A binder for this site had to solve two chemical problems at once: satisfying the backbone hydrogen-bonding groups along the edge of a β-strand, and covering the nonpolar isoleucines and prolines beside it. The target was a bacterial protein containing a HicB-like antitoxin domain. All structures and effects here are computational, with each outcome decided by prediction rather than by an assay.

Target sequence: MRKITYFAVFEPSVDGAFGVYFPDLPGCISIGDNFLHARGMATEALGLHLWGMEKDNNIIPVPAQPPFNDIPTGSIIVPITVFPEVVKNEMDNRSVKTNITLPAWLKDLAEKQGVNFSQITQAALKEYLGVDRP

Starting binder: MKSKYNFKFEPDGDKVKVSLKGEEIARLEFFPNEKGKVNVWLVSAKDGIYFGPYEISKEEAEETKKTGVLELPEISQELFNELLDYLAEEHFR

Predicted starting complex, target first:
């Protein structure tokens, strides 16, 4: 299974929290209440960031090796590893909110009948797209 | 302020190896900076995590590379020793 590792910079702040950024990936940031929490949050942030870049067909930078310039004393540089196929599968299977607009009479009738809009919409889309699981 | 363990610091080319019970648990790595000084990083052997930097003079860095002895201000030395104890305990579990 393919894996990708980028180094993150963990900067300590008040009360033992950490701000985290990836020098190679501008805008890939996170925060954690302690080191272990920050590492978990950084892992999630890296996975989502790379997933978004691949979805948008952006060039994925080659990871630089530590150390990096201008790092404050007390910092921790941590290798963070993600598996892009795992992240993609998670994103493909997540539920997302989508807004729909319906004629008022139809919405009122459906609500009176106790209709689950998500279930009906999902079933209708699967049928239209022909994506049944055999 | 002393560490809980008797670490062995050995010159290893342009680095310093830190061992306990015959196993490398960490190393010191040295990187010149733009101020004409040297940034020293403590790097765990187990997972490659970098702790630092500790800024020292060029002369201090060369002496440390030859002797294995790193002298830091008292507060920094205490934190450094706590990190070494932590890394040793993580290494041997």
């Amino acid at each position: 299974m393919r894996k990708i590792t980028y180094f993150a910079v963990f900067e300590p702040s008040v009360d033992g929290a950490f701000g985290v950024y990836f020098p190679d990936l501008p805008g890939c940031i996170s925060i954690g209440d302690n080191f272990l929490h920050a590492r978990g949050m950084a892992t999630e942030a890296l996975g989502l960031h790379l997933w978004g870049m691949e979805k948008d067909n952006n060039i994925i930078p080659v990871p630089a090796q530590p150390p990096f310039n201008d790092i404050p004393t007390g910092s921790i540089i941590v290798p963070i590893t993600v598996f892009p196929e795992v992240v993609k599968n998670e994103m493909d299977n997540r539920s997302v909110k989508t807004n729909i607009t319906l004629p008022a009479w139809l919405k009122d009738l459906a609500e009176k009948q106790g209709v689950n809009f998500s279930q009906i919409t999902q079933a209708a889309l699967k049928e239209y797209l022909g994506v049944d699981r055999p | 302020m002393k560490s809980k363990y008797n670490f062995k610091f050995e010159p290893d080319g342009d680095k310093v190896k830190v061992s306990l019970k015959g196993e490398e648990i960490a190393r010191l790595e040295f990187f010149p900076n733009e101020k004409g000084k040297v940034n020293v990083w403590l790097v765990s052997a187990k997972d490659g995590i970098y702790f630092g930097p500790y800024e020292i003079s060029k002369e201090e860095a060369e002496e440390t590379k030859k002797t294995g002895v790193l002298e830091l201000p008292e507060i920094s030395q205490e934190l450094f020793n706590e990190l070494l104890d932590y890394l040793a305990e993580e290494h041997f579990r």

The starting binder laid its fifth strand along the target's, with backbone hydrogen bonds from Tyr50 to target Ile77 and from Gly52 to target Gly74 and Ser75. Binder Phe31, Trp41, Tyr50 and Pro53 met the adjoining target loop. A script chose the mutations, all in the binder, and each variant was compared with the parent, the best design up to that point.

Asp47Asn removed the charge from a binder loop residue that only grazed target Pro79. In the prediction, the mutant looked like a large step backward. It could not be placed reliably on the target, which so marginal a contact did not explain. The starting design remained the parent.

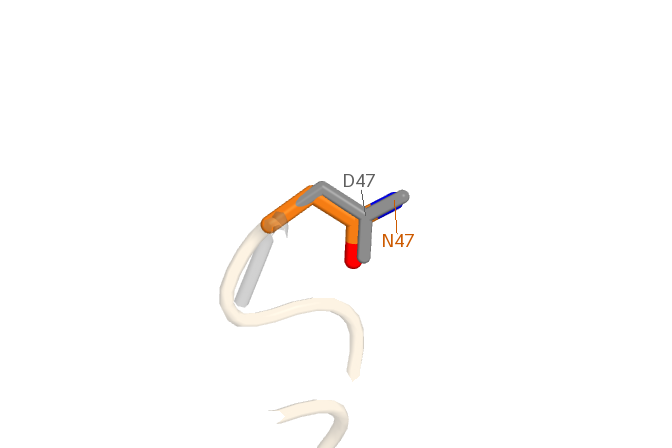
Asp47Asn overlaid on the parent's pose, with the old side chain gray and the new one orange; target residues are blue in close-ups, but none is near enough to appear here. Throughout, dashed lines are the polar contacts of just the one model drawn; the text counts only contacts that most of the models share.

Phe51Val shrank a fifth-strand side chain that rested against target Ile76. The predicted binding verdict was an improvement, and this variant became the parent. Val51 only brushed target Ser75 and Ile76, but binder Tyr50 gained contact with target Pro67, and binder Tyr54 and Leu79 reached target Gly74. A small, β-branched residue suits a strand and may have let its neighbors settle closer.

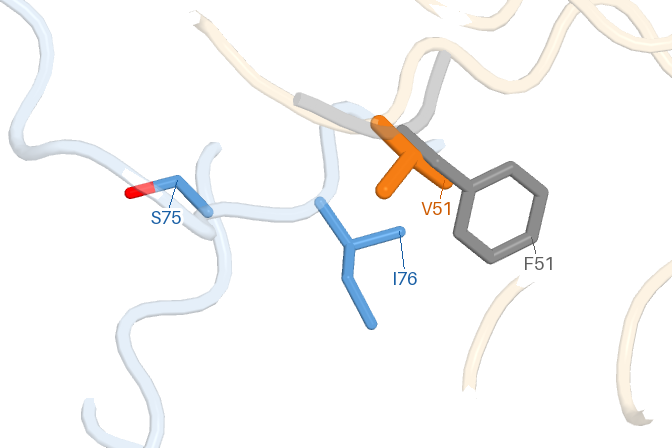
Phe51Val with target Ser75 and Ile76.

Ile49Pro and Val51Tyr changed two fifth-strand residues in light contact with the target, the first at Ile76, Ile77 and Pro79, the second at Ser75 and Ile76. With both applied, predicted binding was greatly reduced. No dependable complex emerged. Proline lacks the amide hydrogen used in strand pairing, and tyrosine restored bulk at position 51, so either could have been responsible.

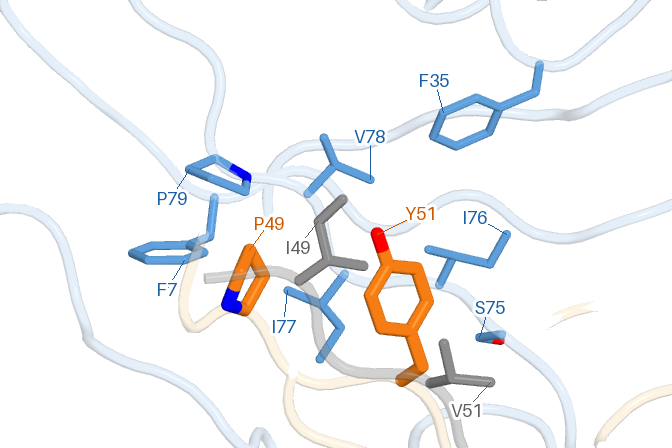
Val51Tyr and Ile49Pro on the parent's pose, with target Phe7, Phe35 and Ser75 through Pro79.

Tyr50Phe came with Pro53Gln. Tyr50 lay against target Pro66, Pro67 and Ile77, while Pro53, in the loop after the strand, touched target Ile71 and Thr73 and hydrogen-bonded to the latter through its backbone. Relative to the parent, predicted affinity was sharply lowered. The binder's position became uncertain, and the loss of a hydroxyl could not be separated from the loss of a rigid ring.

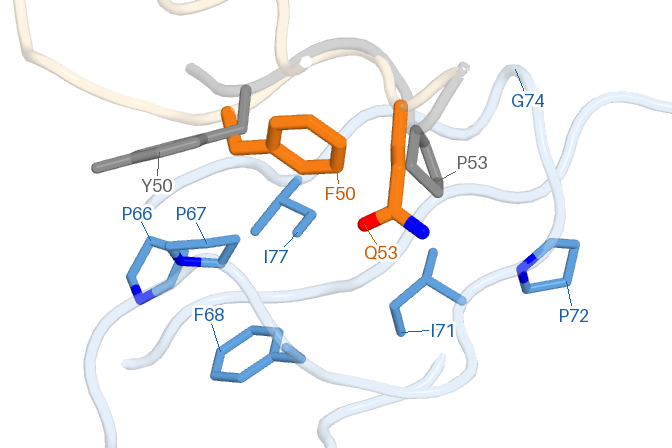
Tyr50Phe and Pro53Gln on the parent's pose, with target Pro66, Pro67, Phe68, Ile71, Pro72, Gly74 and Ile77.

Phe31Ile replaced a third-strand ring touching target Pro67, and Leu83Trp enlarged a second-helix residue touching target Ile76. The modelled mutant looked like a major setback. Ile31 still met Pro67, and Trp83 added target Phe35 to its Ile76 contact, but target Gly74 lost its hydrogen bond to binder Gly52 and its contacts with Tyr54 and Leu79. The indole may have wedged the chains apart, although Ile31 could also have contributed.

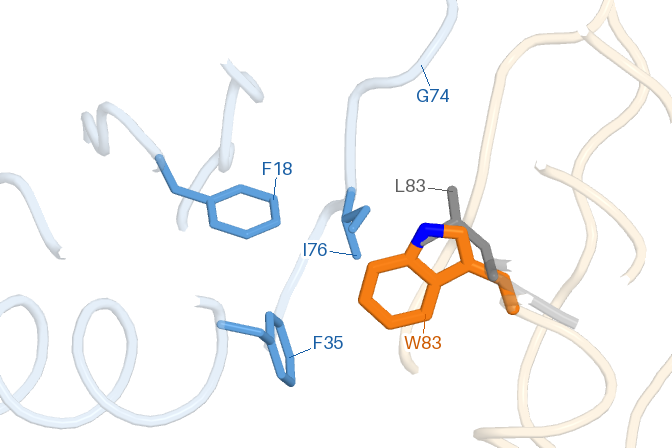
Leu83Trp with target Phe18, Phe35, Gly74 and Ile76.

Trp41Pro, on the fourth strand, removed an indole spanning target Pro67, Ile71 and Ile77, while Tyr50Phe trimmed the residue over target Pro66, Pro67 and Ile77. The computed verdict was much worse binding. No trustworthy arrangement was found. Proline would both strip away nonpolar surface and disturb the binder's sheet, making it the likelier cause, though it was not tested alone.

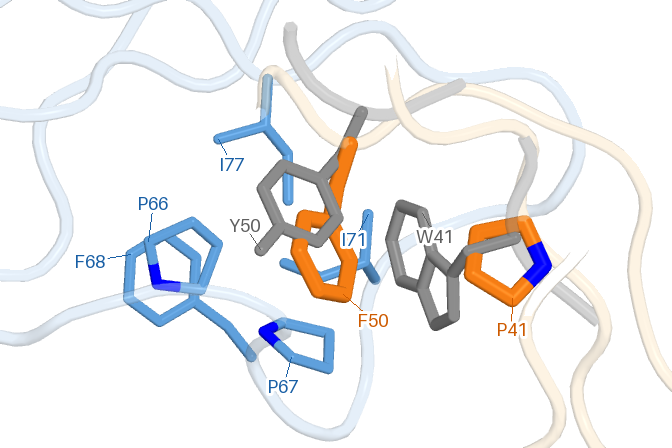
Tyr50Phe and Trp41Pro on the parent's pose, with target Pro66, Pro67, Phe68, Ile71 and Ile77.

Tyr50Arg put a flexible, charged chain in place of the ring against target Pro66, Pro67 and Ile77. With it applied, binding was expected to be far weaker. The model could not settle on a complex. Aromatic faces stack well on prolines, and this nonpolar patch probably offered little to compensate a buried charge.

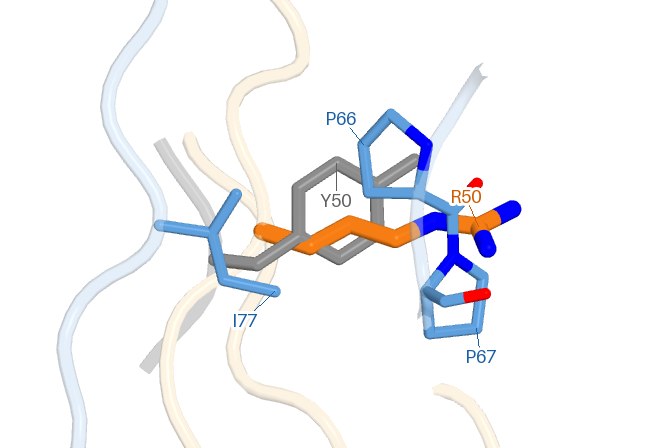
Tyr50Arg on the parent's pose, with target Pro66, Pro67 and Ile77.

Pro53Gln, now alone, altered the loop residue touching target Ile71 and Thr73. Predicted affinity fell far below the parent's. The docking was again unreliable, so this mutation would have sufficed to explain the earlier result with Tyr50Phe. Proline probably held the backbone in shape for its hydrogen bond to Thr73.

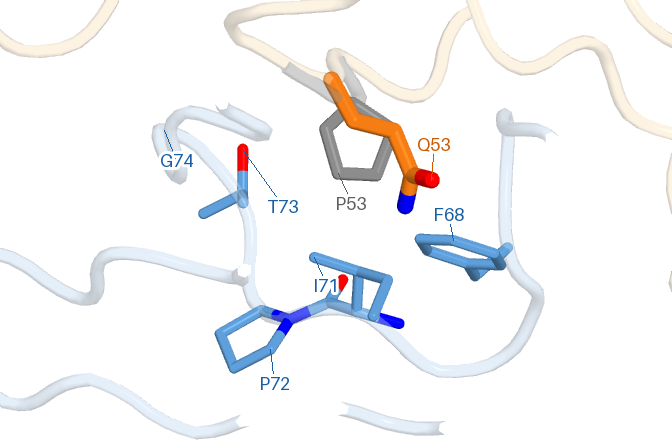
Pro53Gln on the parent's pose, with target Phe68 and Ile71 through Gly74.

Phe31Glu put an acid where a ring had met target Pro67, and Val51Phe reversed the earlier mutation beside target Ser75 and Ile76. As modelled, the pair looked like a long step back. Glu31 kept the Pro67 contact and Phe51 regained its hold on Ile76, but binder Tyr54 and Leu79 left target Gly74, and Leu83 left Ile76. Binder Glu34 also came near the like-charged target Asp70. The losses fitted the idea that a ring at position 51 displaced its neighbors, though Glu31 may have added to the cost.

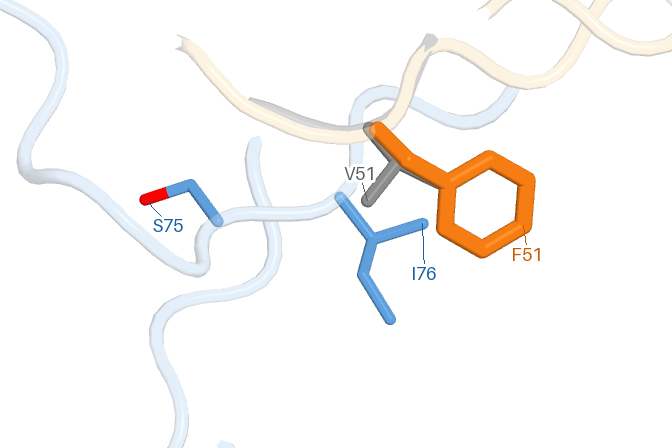
Val51Phe with target Ser75 and Ile76.

Phe31Leu made the contact with target Pro67 aliphatic, and Leu79Ile changed a second-helix residue that touched target Gly74. The predicted verdict was worsened binding, by a smaller margin than in the earlier losses. Leu31 still reached Pro67, whereas Ile79 had no consistent partner. Branching nearer the backbone may have shortened its reach, but the two effects were not separated.

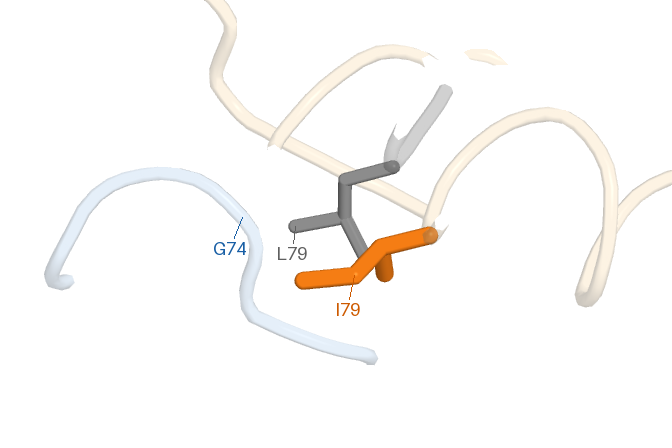
Leu79Ile with target Gly74.

Ile49Leu and Pro53Ile altered both ends of the paired strand, where Ile49 skimmed target Ile76, Ile77 and Pro79, and Pro53 met target Ile71 and Thr73. With these applied, computed binding was heavily reduced. The complex was poorly defined even though both replacements were nonpolar. Shape may therefore have mattered as well as hydrophobicity, at one position or both.

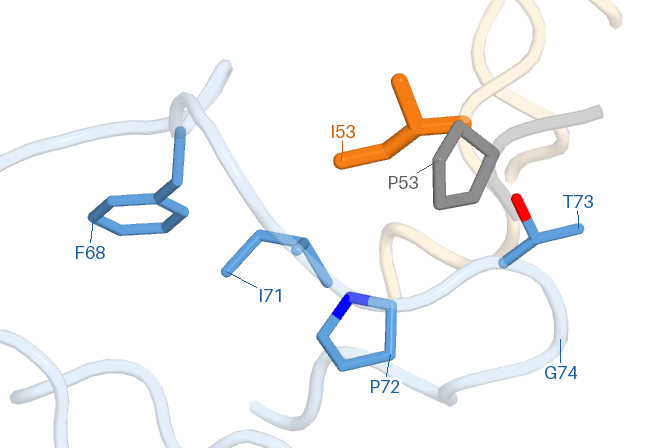
Pro53Ile with target Phe68 and Ile71 through Gly74.

Ile49Asn made a polar residue of the one lightly touching target Ile76, Ile77 and Pro79. Against the parent, expected affinity dropped steeply. No binding mode could be assigned with confidence. Those light contacts hardly explained so large an effect; isoleucine's strong preference for β-structure, which asparagine lacks, may have helped hold the strand.

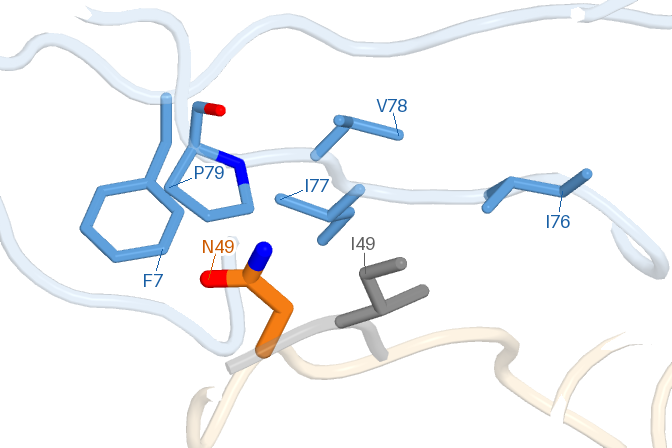
Ile49Asn on the parent's pose, with target Phe7 and Ile76 through Pro79.

Gly52Phe added a large side chain where the binder's backbone hydrogen-bonded to target Gly74 and Ser75. The mutant looked far poorer in the prediction. Its placement on the target was unresolved. The close approach of the two backbones probably left no room for a ring, or required a conformation easiest for glycine.

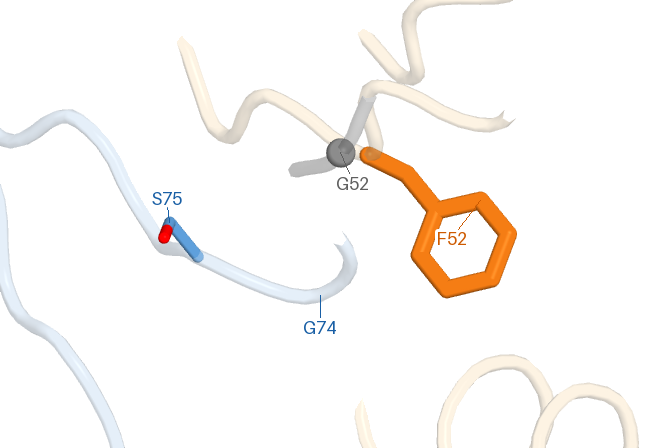
Gly52Phe on the parent's pose, with target Gly74 and Ser75.

Ile49Lys and Leu83Glu charged two nonpolar positions, one brushing target Ile76, Ile77 and Pro79, the other resting on Ile76. The modelled verdict was severely worsened binding. No credible complex formed. Either charge would probably have been costly to bury against this hydrophobic strand.

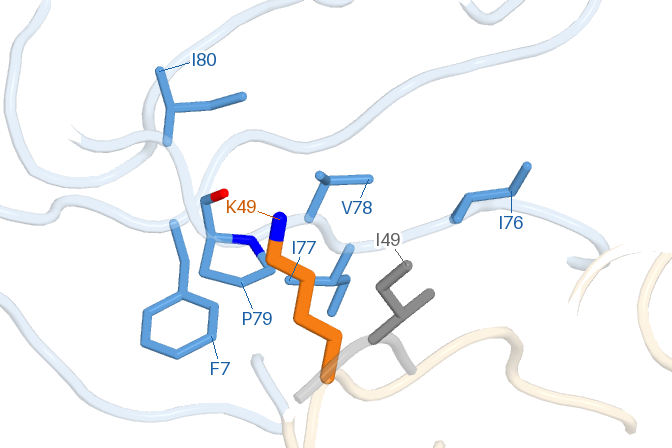
Ile49Lys on the parent's pose, with target Phe7 and Ile76 through Ile80.

Pro53Lys swapped the ring beside target Ile71 and Thr73 for a long, basic chain. With this mutation, predicted binding was greatly diminished. The pose was uncertain, as it had been with glutamine and isoleucine. Polar, nonpolar and charged replacements had now fared alike, suggesting that proline's geometry was what counted.

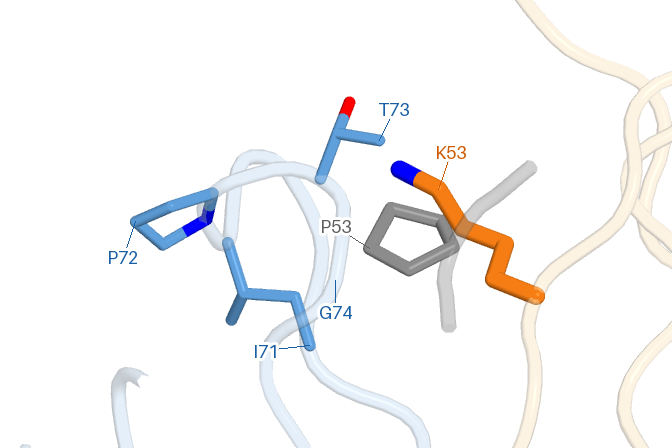
Pro53Lys with target Ile71 through Gly74.

Trp41Tyr reduced the ring system covering target Pro67, Ile71 and Ile77, and Val51Phe enlarged the residue grazing target Ser75 and Ile76. Computed affinity was much lower than the parent's. Tyr41 retained only Ile77, and Phe51 lay on Ile76. Binder Tyr50 gained target Phe7 but lost Pro67, and Gly52 lost its hydrogen bonds to target Gly74 and Ser75. Those bonds had coexisted with Phe51 in the starting design, hinting that the smaller ring at position 41 contributed.

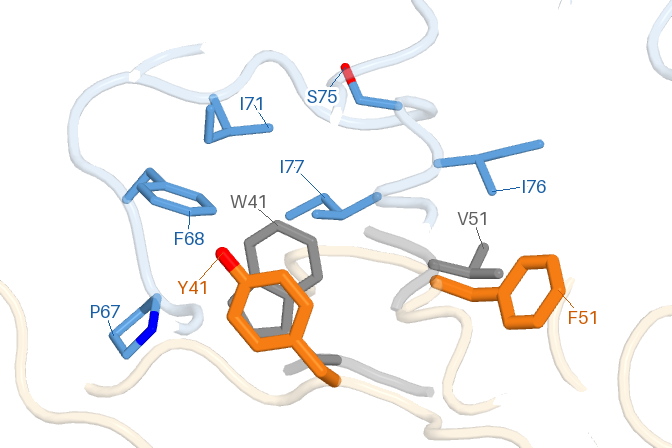
Trp41Tyr and Val51Phe with target Pro67, Phe68, Ile71, Ser75, Ile76 and Ile77.

Tyr50Val removed the ring over target Pro66, Pro67 and Ile77, while Leu83Ile reshaped the helix residue on target Ile76. The predicted result was another large step backward. The chains had no well-defined arrangement. Valine was probably too short to cover the prolines, though this variant alone could not assign the loss to either mutation.

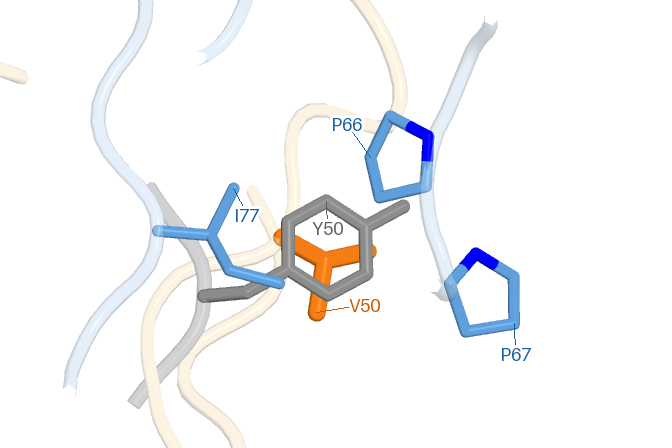
Tyr50Val with target Pro66, Pro67 and Ile77.

Leu83Ile, again at the contact with target Ile76, was paired with Arg93Lys at the binder's C-terminus, which made no lasting target contact. The computed verdict was improved binding, and the variant replaced the parent. Ile83 touched target Phe35 as well as Ile76, while Lys93 stayed uninvolved. Binder Leu79 moved from target Gly74 to Pro12 and Phe18, and Pro53 gained a backbone hydrogen bond to Gly74. Isoleucine plausibly seated the helix better, although its effect was not isolated. Its presence here also pointed to Tyr50Val as the cause of the preceding loss.

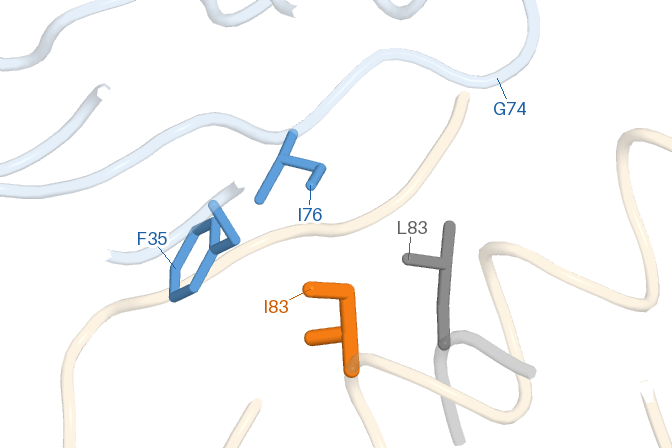
Leu83Ile with target Phe35, Gly74 and Ile76.

This variant, carrying Phe51Val, Leu83Ile and Arg93Lys, was the best overall. Its interface was predicted with confidence, and its computed binding was far better than that of the starting design.

Final binder: MKSKYNFKFEPDGDKVKVSLKGEEIARLEFFPNEKGKVNVWLVSAKDGIYVGPYEISKEEAEETKKTGVLELPEISQELFNEILDYLAEEHFK

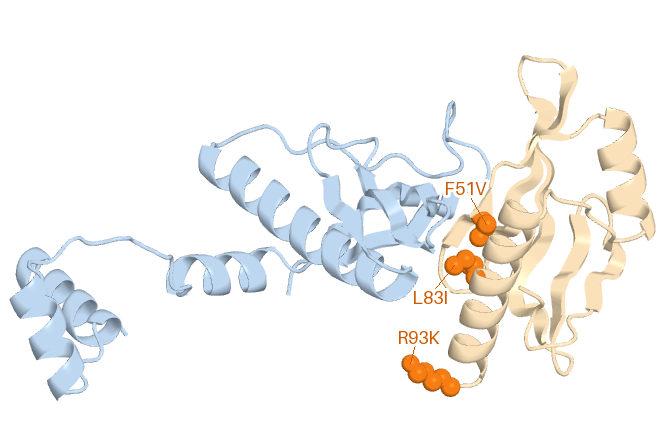
The final complex, with the target pale blue, the binder pale orange and the side chains that differ from the start as orange spheres.

The predictions favored, above all, a binder that preserved backbone pairing with target Gly74, Ser75 and Ile77. Along the binder's pairing strand, that meant β-branched isoleucine at 49, tyrosine at 50 to cover target Pro66 and Pro67, a small valine at 51 and glycine at 52, followed by proline at 53. Tryptophan at 41 bridged target Pro67, Ile71 and Ile77. Phe31 and Asp47 were also best retained, though the former was never mutated alone and the latter's role was unexplained.

On the binder's helix, the predictions favored medium-sized aliphatic residues: Leu79 against target Pro12, Phe18 and Ile76, and Ile83 against target Phe35 and Ile76. Binder Tyr86 touched target Phe35 and Leu36 and hydrogen-bonded to Arg39 in the final model, but was never varied. The features to avoid, several seen only in double mutants, were charged or polar groups on the nonpolar patches, prolines within the strands, smaller side chains at 41 or 50, and bulky rings at 51, 52 or 83, where added contact could come at the expense of the fit nearby.